# Side-chain swaps in an antibody Fv against a fungal ABM domain protein

The starting design was an antibody Fv set against an ABM domain-containing protein from Phaeosphaeriaceae, with VH over a loop and VL across neighbouring helices and a strand. All structures and outcomes here were computed, and none was measured experimentally.

Target: MAASATPQAAITTSVHVKVIVDPVNTAAFLAALKRAQTVVTALPESVSWELYHKPEAPGEFRYTENWNASLEWIMAAAAENEACQEYFATTEKMLIKPREMEVWTRMDGDGWVVLKE

Starting design: VH: DVQLQESGPSLVKPSQTLSLTCSVTGDSVTSGWYSWIRKFPGNRLEYMGYVQGDGGVNYNPSLKSRISITRDTSKNQYYLDLNSVTTEDTATYYCANRAPDYWGQGTLVTVSA VL: DIVLTQSPATLSVTPGNSVSLSCRASQSILGNLHWYQQKSHESPRLLIKAALRRASGIPSRFSGSGSGTDFTLSINSVETEDFGMYFCQQETPDTSTFGGGTKLEIK

This is the structural model for those sequences.
């Protein structure tokens, strides 16, 4: 049962990113990420975007980007986007280990998607 | 701006432990992650593992039973220990920073009886 | 394990001409693909990070393209200092692998 009053958005691709920064860089990291988030979520193909943290593990973040677009399209769009490229270049110095990136496809059939009000 | 310099023995006997030091200047060994990479005869590169900014380690699964990467933050150095070496461990060993963005000059280690 | 296959193994070119070097991943690696140059008796040097981003100090004649599984390093108007080995690398927090390399040599 869909709880939303709007049609369910198609999501072809879900990108999950885990980053761990030196905690002293948290404010600078979040500032860089916000600039990238703003430009990304302005694209019509971007469906939703969420940032998560662990209060007991300062500097550890996970963000999820849900897209109505193929992975190939998403990567080309990121390559053309100055804010995305600035984010990667700026934040690389803040990390204490490599980024972890995963790509998933949402299961859209058989009621697996439930959006509540 | 980061400079890395490998040091250690150039000859190690089979079954012994290969131990190398990387001296880091221009950045802290706690900034980012620092790795060991080796190049075999025939130009094949192998990523061996890294130590991350908080001291955690991550190793190539094929080496996990034999490898140890440690660091000394007061000396700004990190280390490779590879146990139970064979002639197949003969390679040029590089220390490296991040991706790697910067590589050391490399040191050839020969494993021979 | 993610296997990177570089082709061709050797590429002979006359200086001034352009070339493309291929790196193909056995499964999608998003854009986590880096390119390195290694000249004789030197350490590898980072050329392209994250498939597309040229490293600091690298001439604009070097460019990267591709995503997913198929990646290309292009060298526009090859210069004599460009000859040597070229490697691709995929990077994840758990593992990293290199391709077998392409030797760029004078024709």
């Amino acid at each position: 049962m869909a709880a939303s009053a709007t049609p369910q958005a198609a999501i072809t691709t879900s990108v999950h990113v885990k980053v761990i920064v030196d905690p002293v860089n948290t404010a600078a990291f979040l500032a860089a990420l916000k600039r990238a988030q703003t430009v990304v979520t302005a694209l019509p193909e971007s469906v939703s975007w969420e940032l998560y943290h662990k209060p007991e593990a300062p500097g550890e973040f996970r963000y999820t980007e849900n897209w109505n677009a193929s992975l190939e399209w998403i990567m080309a769009a990121a390559a053309e986007n100055e804010a995305c490229q600035e984010y990667f270049a700026t934040t690389e110095k803040m990390l204490i280990k490599p980024r972890e990136m995963e790509v998933w496809t949402r299961m859209d059939g058989d009621g697996w998607v439930v959006l509540k009000e | 701006d980061v400079q890395l310099q490998e040091s250690g023995p150039s000859l190690v006997k089979p079954s012994q432990t290969l131990s190398l030091t990387c001296s880091v200047t221009g950045d802290s060994v706690t900034s980012g992650w620092y790795s060991w990479i080796r190049k075999f005869p025939g130009n094949r590169l192998e990523y061996m593992g890294y130590v991350q900014g908080d001291g955690g380690v991550n190793y190539n699964p094929s080496l996990k039973s034999r490898i140890s990467i440690t660091r000394d933050t007061s000396k700004n150095q990190y280390y490779l220990d590879l146990n139970s070496v064979t002639t197949e461990d003969t390679a040029t060993y590089y220390c490296a920073n991040r991706a790697p963005d910067y590589w050391g000059q490399g040191t050839l280690v020969t494993v021979s009886a | 394990d993610i296997v990177l296959t570089q082709s061709p193994a050797t590429l002979s070119v006359t200086p001034g001409n352009s070339v493309s070097l291929s790196c193909r991943a056995s499964q999608s690696i998003l854009g986590n693909l880096h390119w390195y140059q290694q000249k004789s008796h030197e350490s590898p040097r980072l050329l392209i990070k994250a498939a597309l981003r040229r490293a600091s100090g690298i001439p604009s004649r070097f460019s990267g393209s591709g995503s997913g599984t198929d990646f290309t390093l292009s060298i526009n108007s090859v210069e004599t200092e460009d000859f040597g080995m070229y490697f691709c690398q995929q990077e994840t927090p758990d593992t990293s692998t290199f391709g077998g390399g392409t030797k760029l040599e004078i024709k």

Residues are numbered sequentially along each chain. VH W33, Y50, Q52, G53 and D54 gathered around the target's I96–P98 loop. VL L30 lay against target L71, M101 and V103, while VL K49 and R53 formed salt bridges with target E92.

## Round 1: VL P93H

The binder carrying VL P93H was predicted to roughly match the starting design, which was retained. In CDR-L3, proline had rested on target P98 and E100, whereas histidine only grazed target M101 and E102. The proline's contacts therefore seemed dispensable.

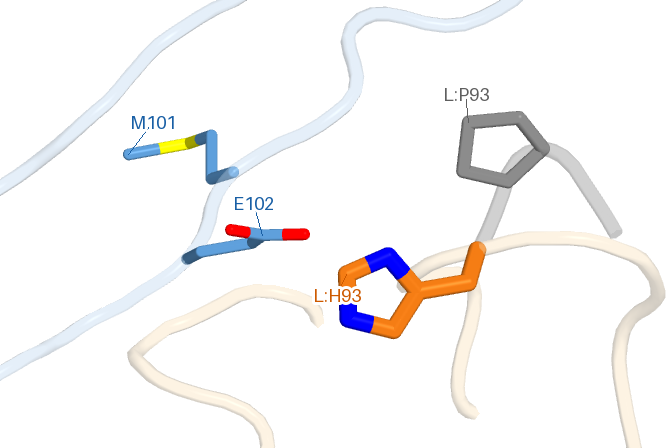
VL P93H, with the old binder overlaid on the new pose, the old side chain gray, the new one orange, and target M101 and E102 blue. Only one of the repeated predictions is pictured each time, with dashes for its possible hydrogen bonds; the description keeps to bonds found in a majority of the models.

## Round 2: VH G53S and VL G31I

With VH G53S and VL G31I in place, predicted binding fell. The CDR-L1 isoleucine reached target F88, but the CDR-H2 serine lacked glycine's backbone hydrogen bond to target I96, and VH D54 left that residue too. These losses may have outweighed the added packing.

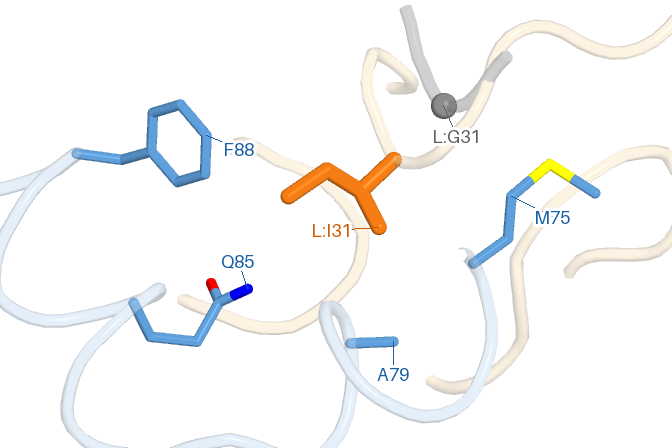
VL G31I near target M75, A79, Q85 and F88.

## Round 3: VL K49Y

The VL K49Y variant was modelled as a far worse binder than the starting design. This framework lysine had paired with target E92, and the variant could not be placed reliably. Losing the positive charge, adding a bulky ring, or both could have been responsible.

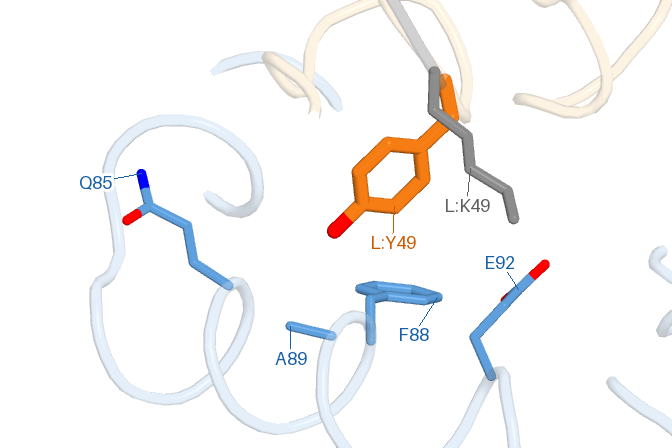
VL K49Y near target F88 and E92.

## Round 4: VL L30S and N32I

Carrying VL L30S and N32I in CDR-L1, the binder was predicted to perform about as well as the start, and neither swap was kept. Serine gave up leucine's contacts with target L71 and V103 but hydrogen-bonded to the target M101 backbone. Isoleucine also settled against that methionine, so gains and losses plausibly cancelled.

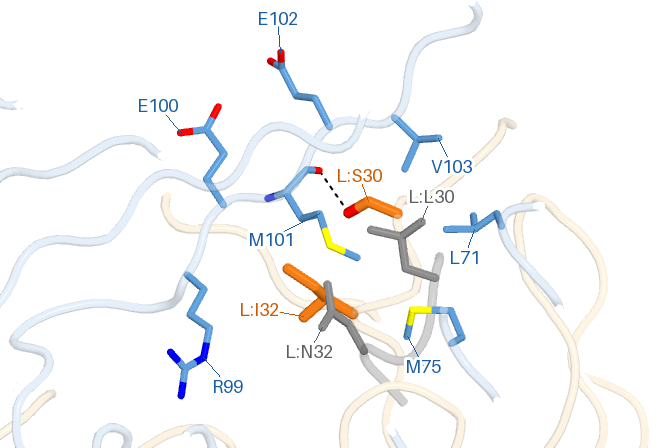
VL L30S and N32I near target L71, M101 and V103.

## Round 5: VH W33S, VH R98Y and VL L30Y

With VH W33S, VH R98Y and VL L30Y, computed binding dropped. The CDR-H1 serine hydrogen-bonded to the target I96 backbone, leaving target K97 and P98, formerly under the tryptophan, to the CDR-H3 tyrosine. VL Y30 exchanged target L71 for E102. Meanwhile, VH G53 and D54 lost their hold on target I96. No single swap could be blamed.

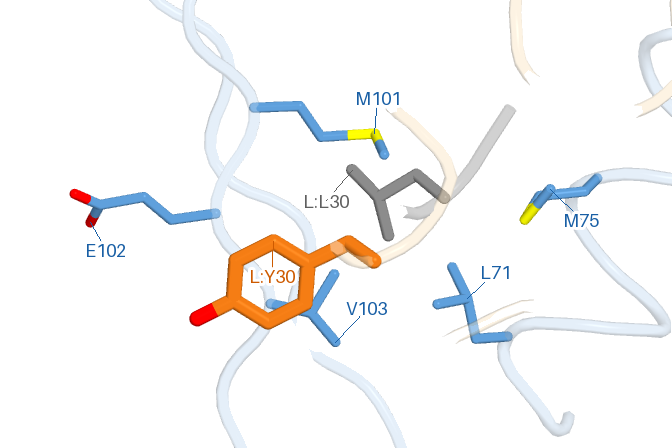
VL L30Y near target L71 and M101–V103.

## Round 6: VH Y50V and D54V

The variant with VH Y50V and D54V was predicted to bind far worse than the start. The original CDR-H2 residues had touched target P98 and I96, respectively. Short, branched valines may have fitted this loop poorly, but no dependable pose emerged to check that.

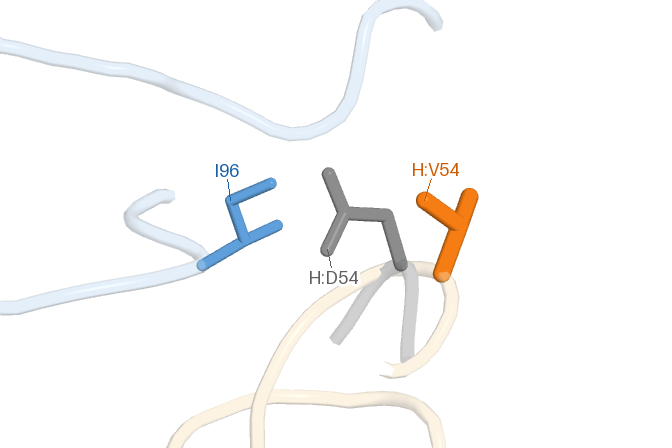
VH D54V beside target I96, with the variant overlaid on the earlier design's pose.

## Round 7: VH W33V, VH D54L and VL P93S

The binder carrying VH W33V, VH D54L and VL P93S fell far short of the start in predicted binding. The replaced residues had all met the target's I96–E100 stretch, and the variant's placement was uncertain. Removing the broad tryptophan ring from target K97 and P98 was one possible cause.

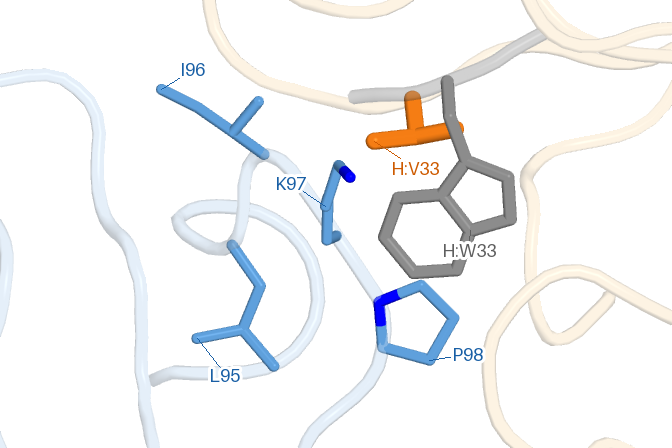
VH W33V beside target L95–P98.

## Round 8: VH Q52Y and R98V

With VH Q52Y and R98V in place, modelled binding declined. The CDR-H2 tyrosine kept glutamine's contact with target K97 and added I96, while the CDR-H3 valine, like arginine, hardly reached the target. VH G53 again lost its backbone hydrogen bond to target I96, perhaps because the ring shifted the loop.

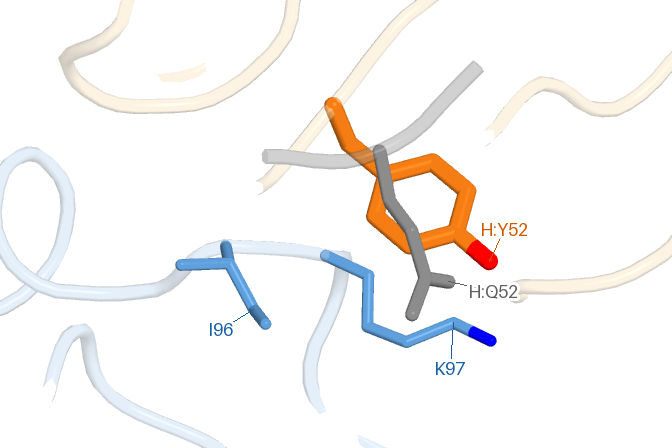
VH Q52Y beside target I96 and K97.

## Round 9: VL P93W

The VL P93W variant was predicted to be about as good a binder as the start, which remained the best design so far. Tryptophan kept contact with target E100 but not P98. As with histidine, this CDR-L3 position appeared to tolerate a large ring without profiting from it.

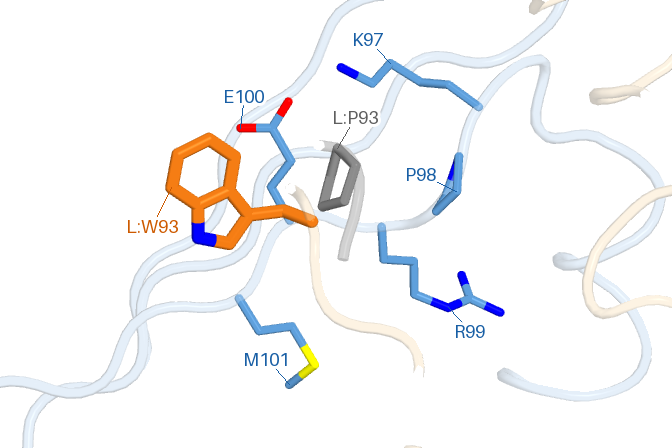
VL P93W near target P98 and E100.

## Round 10: VL R53W and T92N

The binder carrying VL R53W and T92N was predicted to outperform the start, and both swaps were carried forward. In CDR-L2, tryptophan surrendered arginine's salt bridge to target E92 but lay against target Q85 as well as F88. The CDR-L3 asparagine made no lasting contact, where threonine had brushed target P98. A broad aromatic face probably suited the helix, although this round did not separate the swaps.

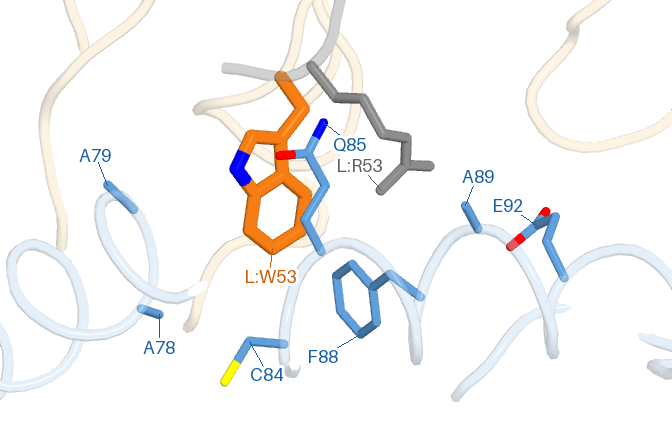
VL R53W near target Q85, F88 and E92.

## Round 11: VH G32N, VH Q52F and VL W53R

With VH G32N, VH Q52F and VL W53R, predicted binding fell steeply from the best design so far. VH N32 stayed marginal in CDR-H1, and VH F52 reached target P98 as VH Y50 lost it. The restored VL arginine touched target F88 but neither held Q85 nor recovered its salt bridge. Either chain could have contributed.

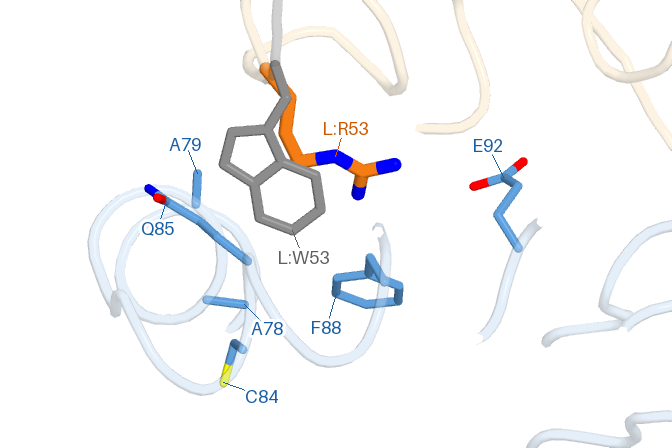
VL W53R near target Q85, F88 and E92.

## Round 12: VL L30V

The VL L30V variant was modelled as a better binder than the best design so far and replaced it. Leucine had by then been touching target V15 and M101; valine lay along target M101, E102 and V103. Its compact hydrophobic shape seemed to suit that strand. A like-charge approach between VH D101 and target E92 also disappeared, which may have helped.

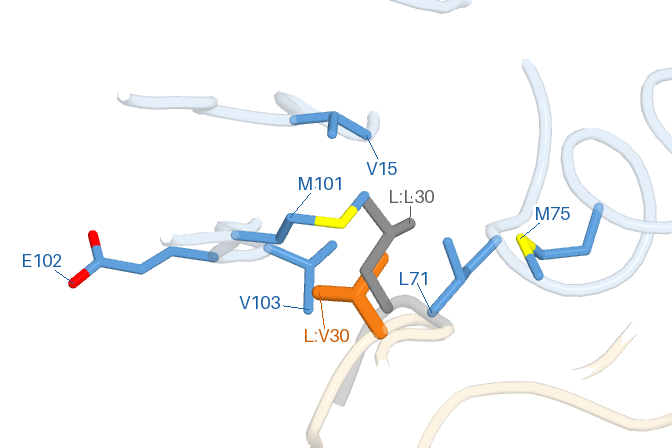
VL L30V near target V15 and M101–V103.

## Round 13: VH R98Q, VL A50F and VL P93A

Carrying VH R98Q, VL A50F and VL P93A, the binder was predicted to surpass the best design so far, and all three were kept. In CDR-L2, alanine had scarcely reached target M75, whereas phenylalanine nestled against target F88, R99 and M101. VH Q98 lost arginine's hydrogen bond to the target K93 backbone, and VL A93 let go of target R99 and E100. VL W53 and N92 gained hydrogen bonds to the backbones of target A79 and M101, respectively. Filling a largely hydrophobic gap was a plausible explanation, though the phenylalanine was not tested alone.

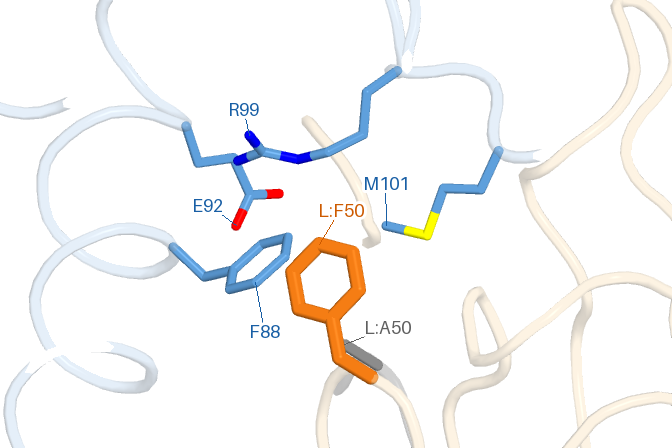
VL A50F near target F88, R99 and M101.

## Round 14: VH Q52Y, VL V30L and VL F50A

With VH Q52Y, VL V30L and VL F50A in place, computed binding dropped sharply. Alanine abandoned the ring's contacts with target F88, R99 and M101, leucine traded target E102 for L71, and tyrosine traded target I96 for P98. VL W53 also lost its hydrogen bond. The reopened gap likely mattered, but the other swaps could have shared the blame.

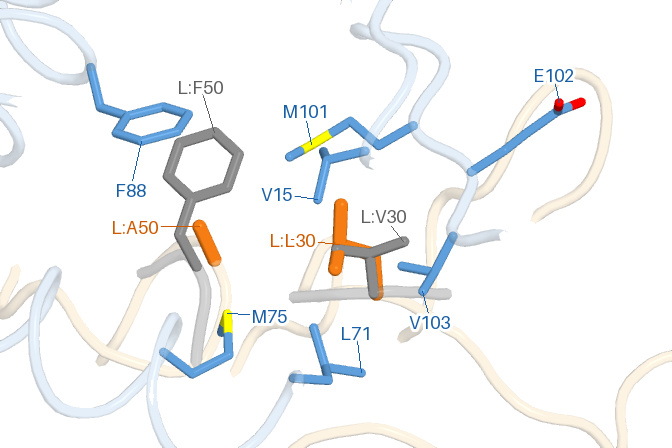
VL V30L and F50A near target L71, F88, M101 and V103.

## Round 15: VH D27E and VL G31E

The variant with VH D27E and VL G31E was a worse predicted binder than the best design so far. Both original residues had only skimmed the target. The CDR-H1 glutamate gained a salt bridge to target K93, while the CDR-L1 glutamate pressed against target M75, F88 and M101. Placing a charge among these nonpolar groups was probably costly, and VL W53 again lost its hydrogen bond.

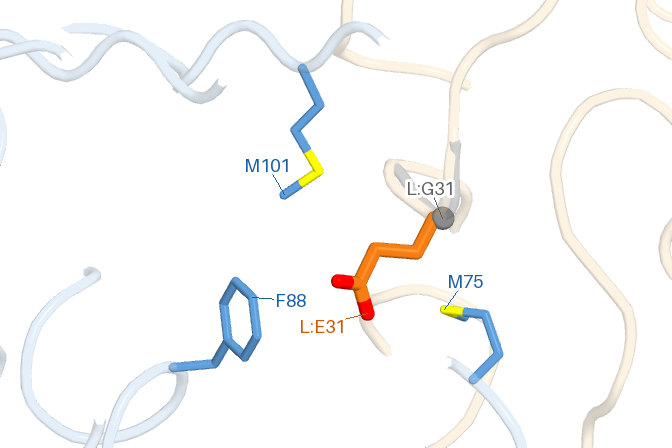
VL G31E near target M75, F88 and M101.

## Round 16: VL V30Y and F50W

The binder carrying VL V30Y and F50W was predicted to underperform the best design so far. Tyrosine added target L71 to valine's contacts, but tryptophan kept only target F88, losing R99 and M101. VH contacts with the target loop also thinned, suggesting that the extra bulk disturbed how the Fv sat.

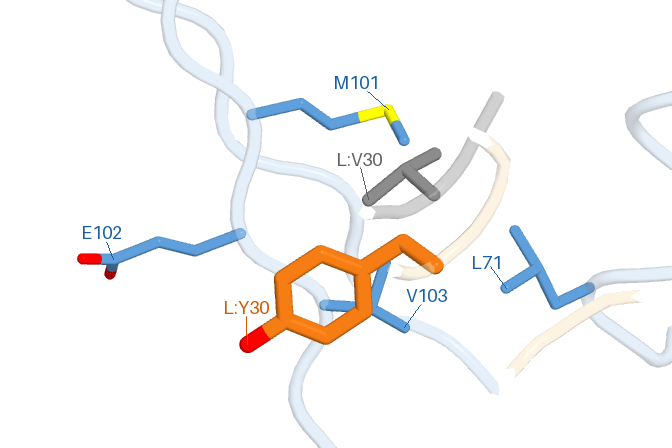
VL V30Y near target L71 and M101–V103.

## Round 17: VH G53S, VH D54N and VL W53R

With VH G53S, VH D54N and VL W53R, modelled binding weakened. Serine hydrogen-bonded to target D22 and leaned on target I96, from which asparagine withdrew. Arginine retained target F88 but lost tryptophan's contacts with target A78, A79, C84 and Q85. The new polar bond apparently did not compensate.

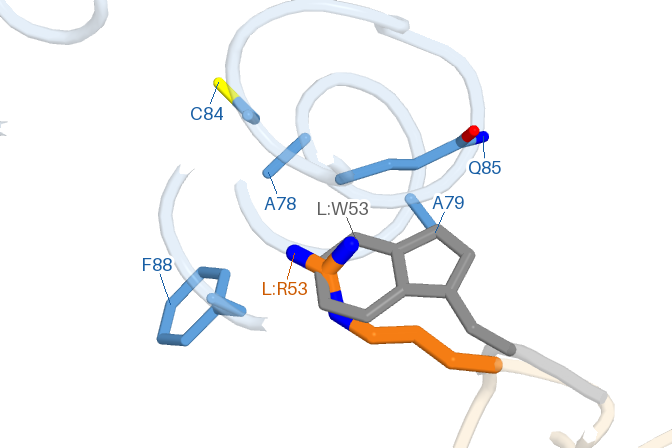
VL W53R near target A78, A79, C84, Q85 and F88.

## Round 18: VL W53R

The variant with VL W53R alone was predicted to bind worse than the best design so far. Arginine again held only target F88, forfeiting the packing against target A78, C84 and Q85 and the hydrogen bond to the A79 backbone. VL L52 also slipped off target A78. This isolated the tryptophan's benefit, which probably came from a broad ring that could also donate a hydrogen bond.

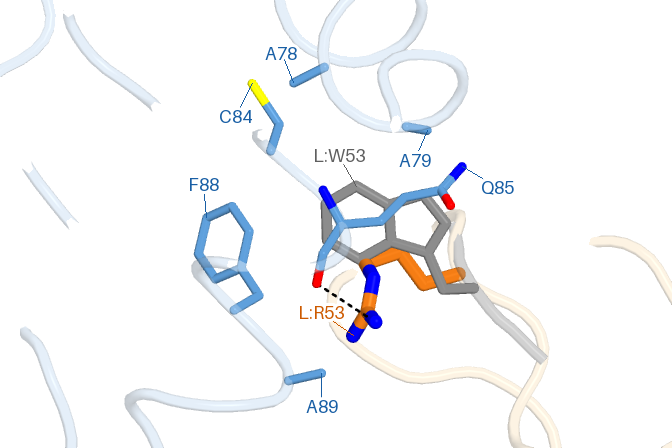
VL W53R near target A78, A79, Q85 and F88.

## The final design

The best design overall came from round 13 and was predicted to bind far better than the start. It carried VH R98Q with VL L30V, A50F, R53W, T92N and P93A. Its interface was modelled with confidence, although VH D101 and VL D94 sat near like charges, target E92 and E100, respectively.

Final design: VH: DVQLQESGPSLVKPSQTLSLTCSVTGDSVTSGWYSWIRKFPGNRLEYMGYVQGDGGVNYNPSLKSRISITRDTSKNQYYLDLNSVTTEDTATYYCANQAPDYWGQGTLVTVSA VL: DIVLTQSPATLSVTPGNSVSLSCRASQSIVGNLHWYQQKSHESPRLLIKFALWRASGIPSRFSGSGSGTDFTLSINSVETEDFGMYFCQQENADTSTFGGGTKLEIK

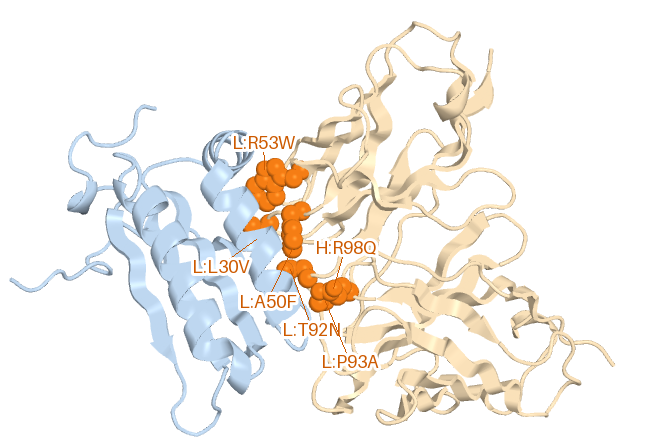
The final complex, with the target pale blue, the binder pale orange and side chains that differ from the start as orange spheres.

## What this target wants from a binder

The predictions favored well-fitted hydrophobic side chains on VL: tryptophan at 53 against the target helices and compact valine at 30 along the strand, each supported by a single swap. Phenylalanine at VL 50, between target F88 and M101, was favored only on the evidence of combined swaps. Lysine at VL 49, opposite target E92, appeared worth keeping, while VL 93 was permissive.

On VH, the predictions favored retaining aromatic W33 and Y50, polar Q52 and D54, and G53 around the target's I96–P98 loop, though none was changed alone. They argued against shrinking those rings, placing a ring at VH 52, putting bulk or charge at VL 31, and enlarging VL 30 and 50 together.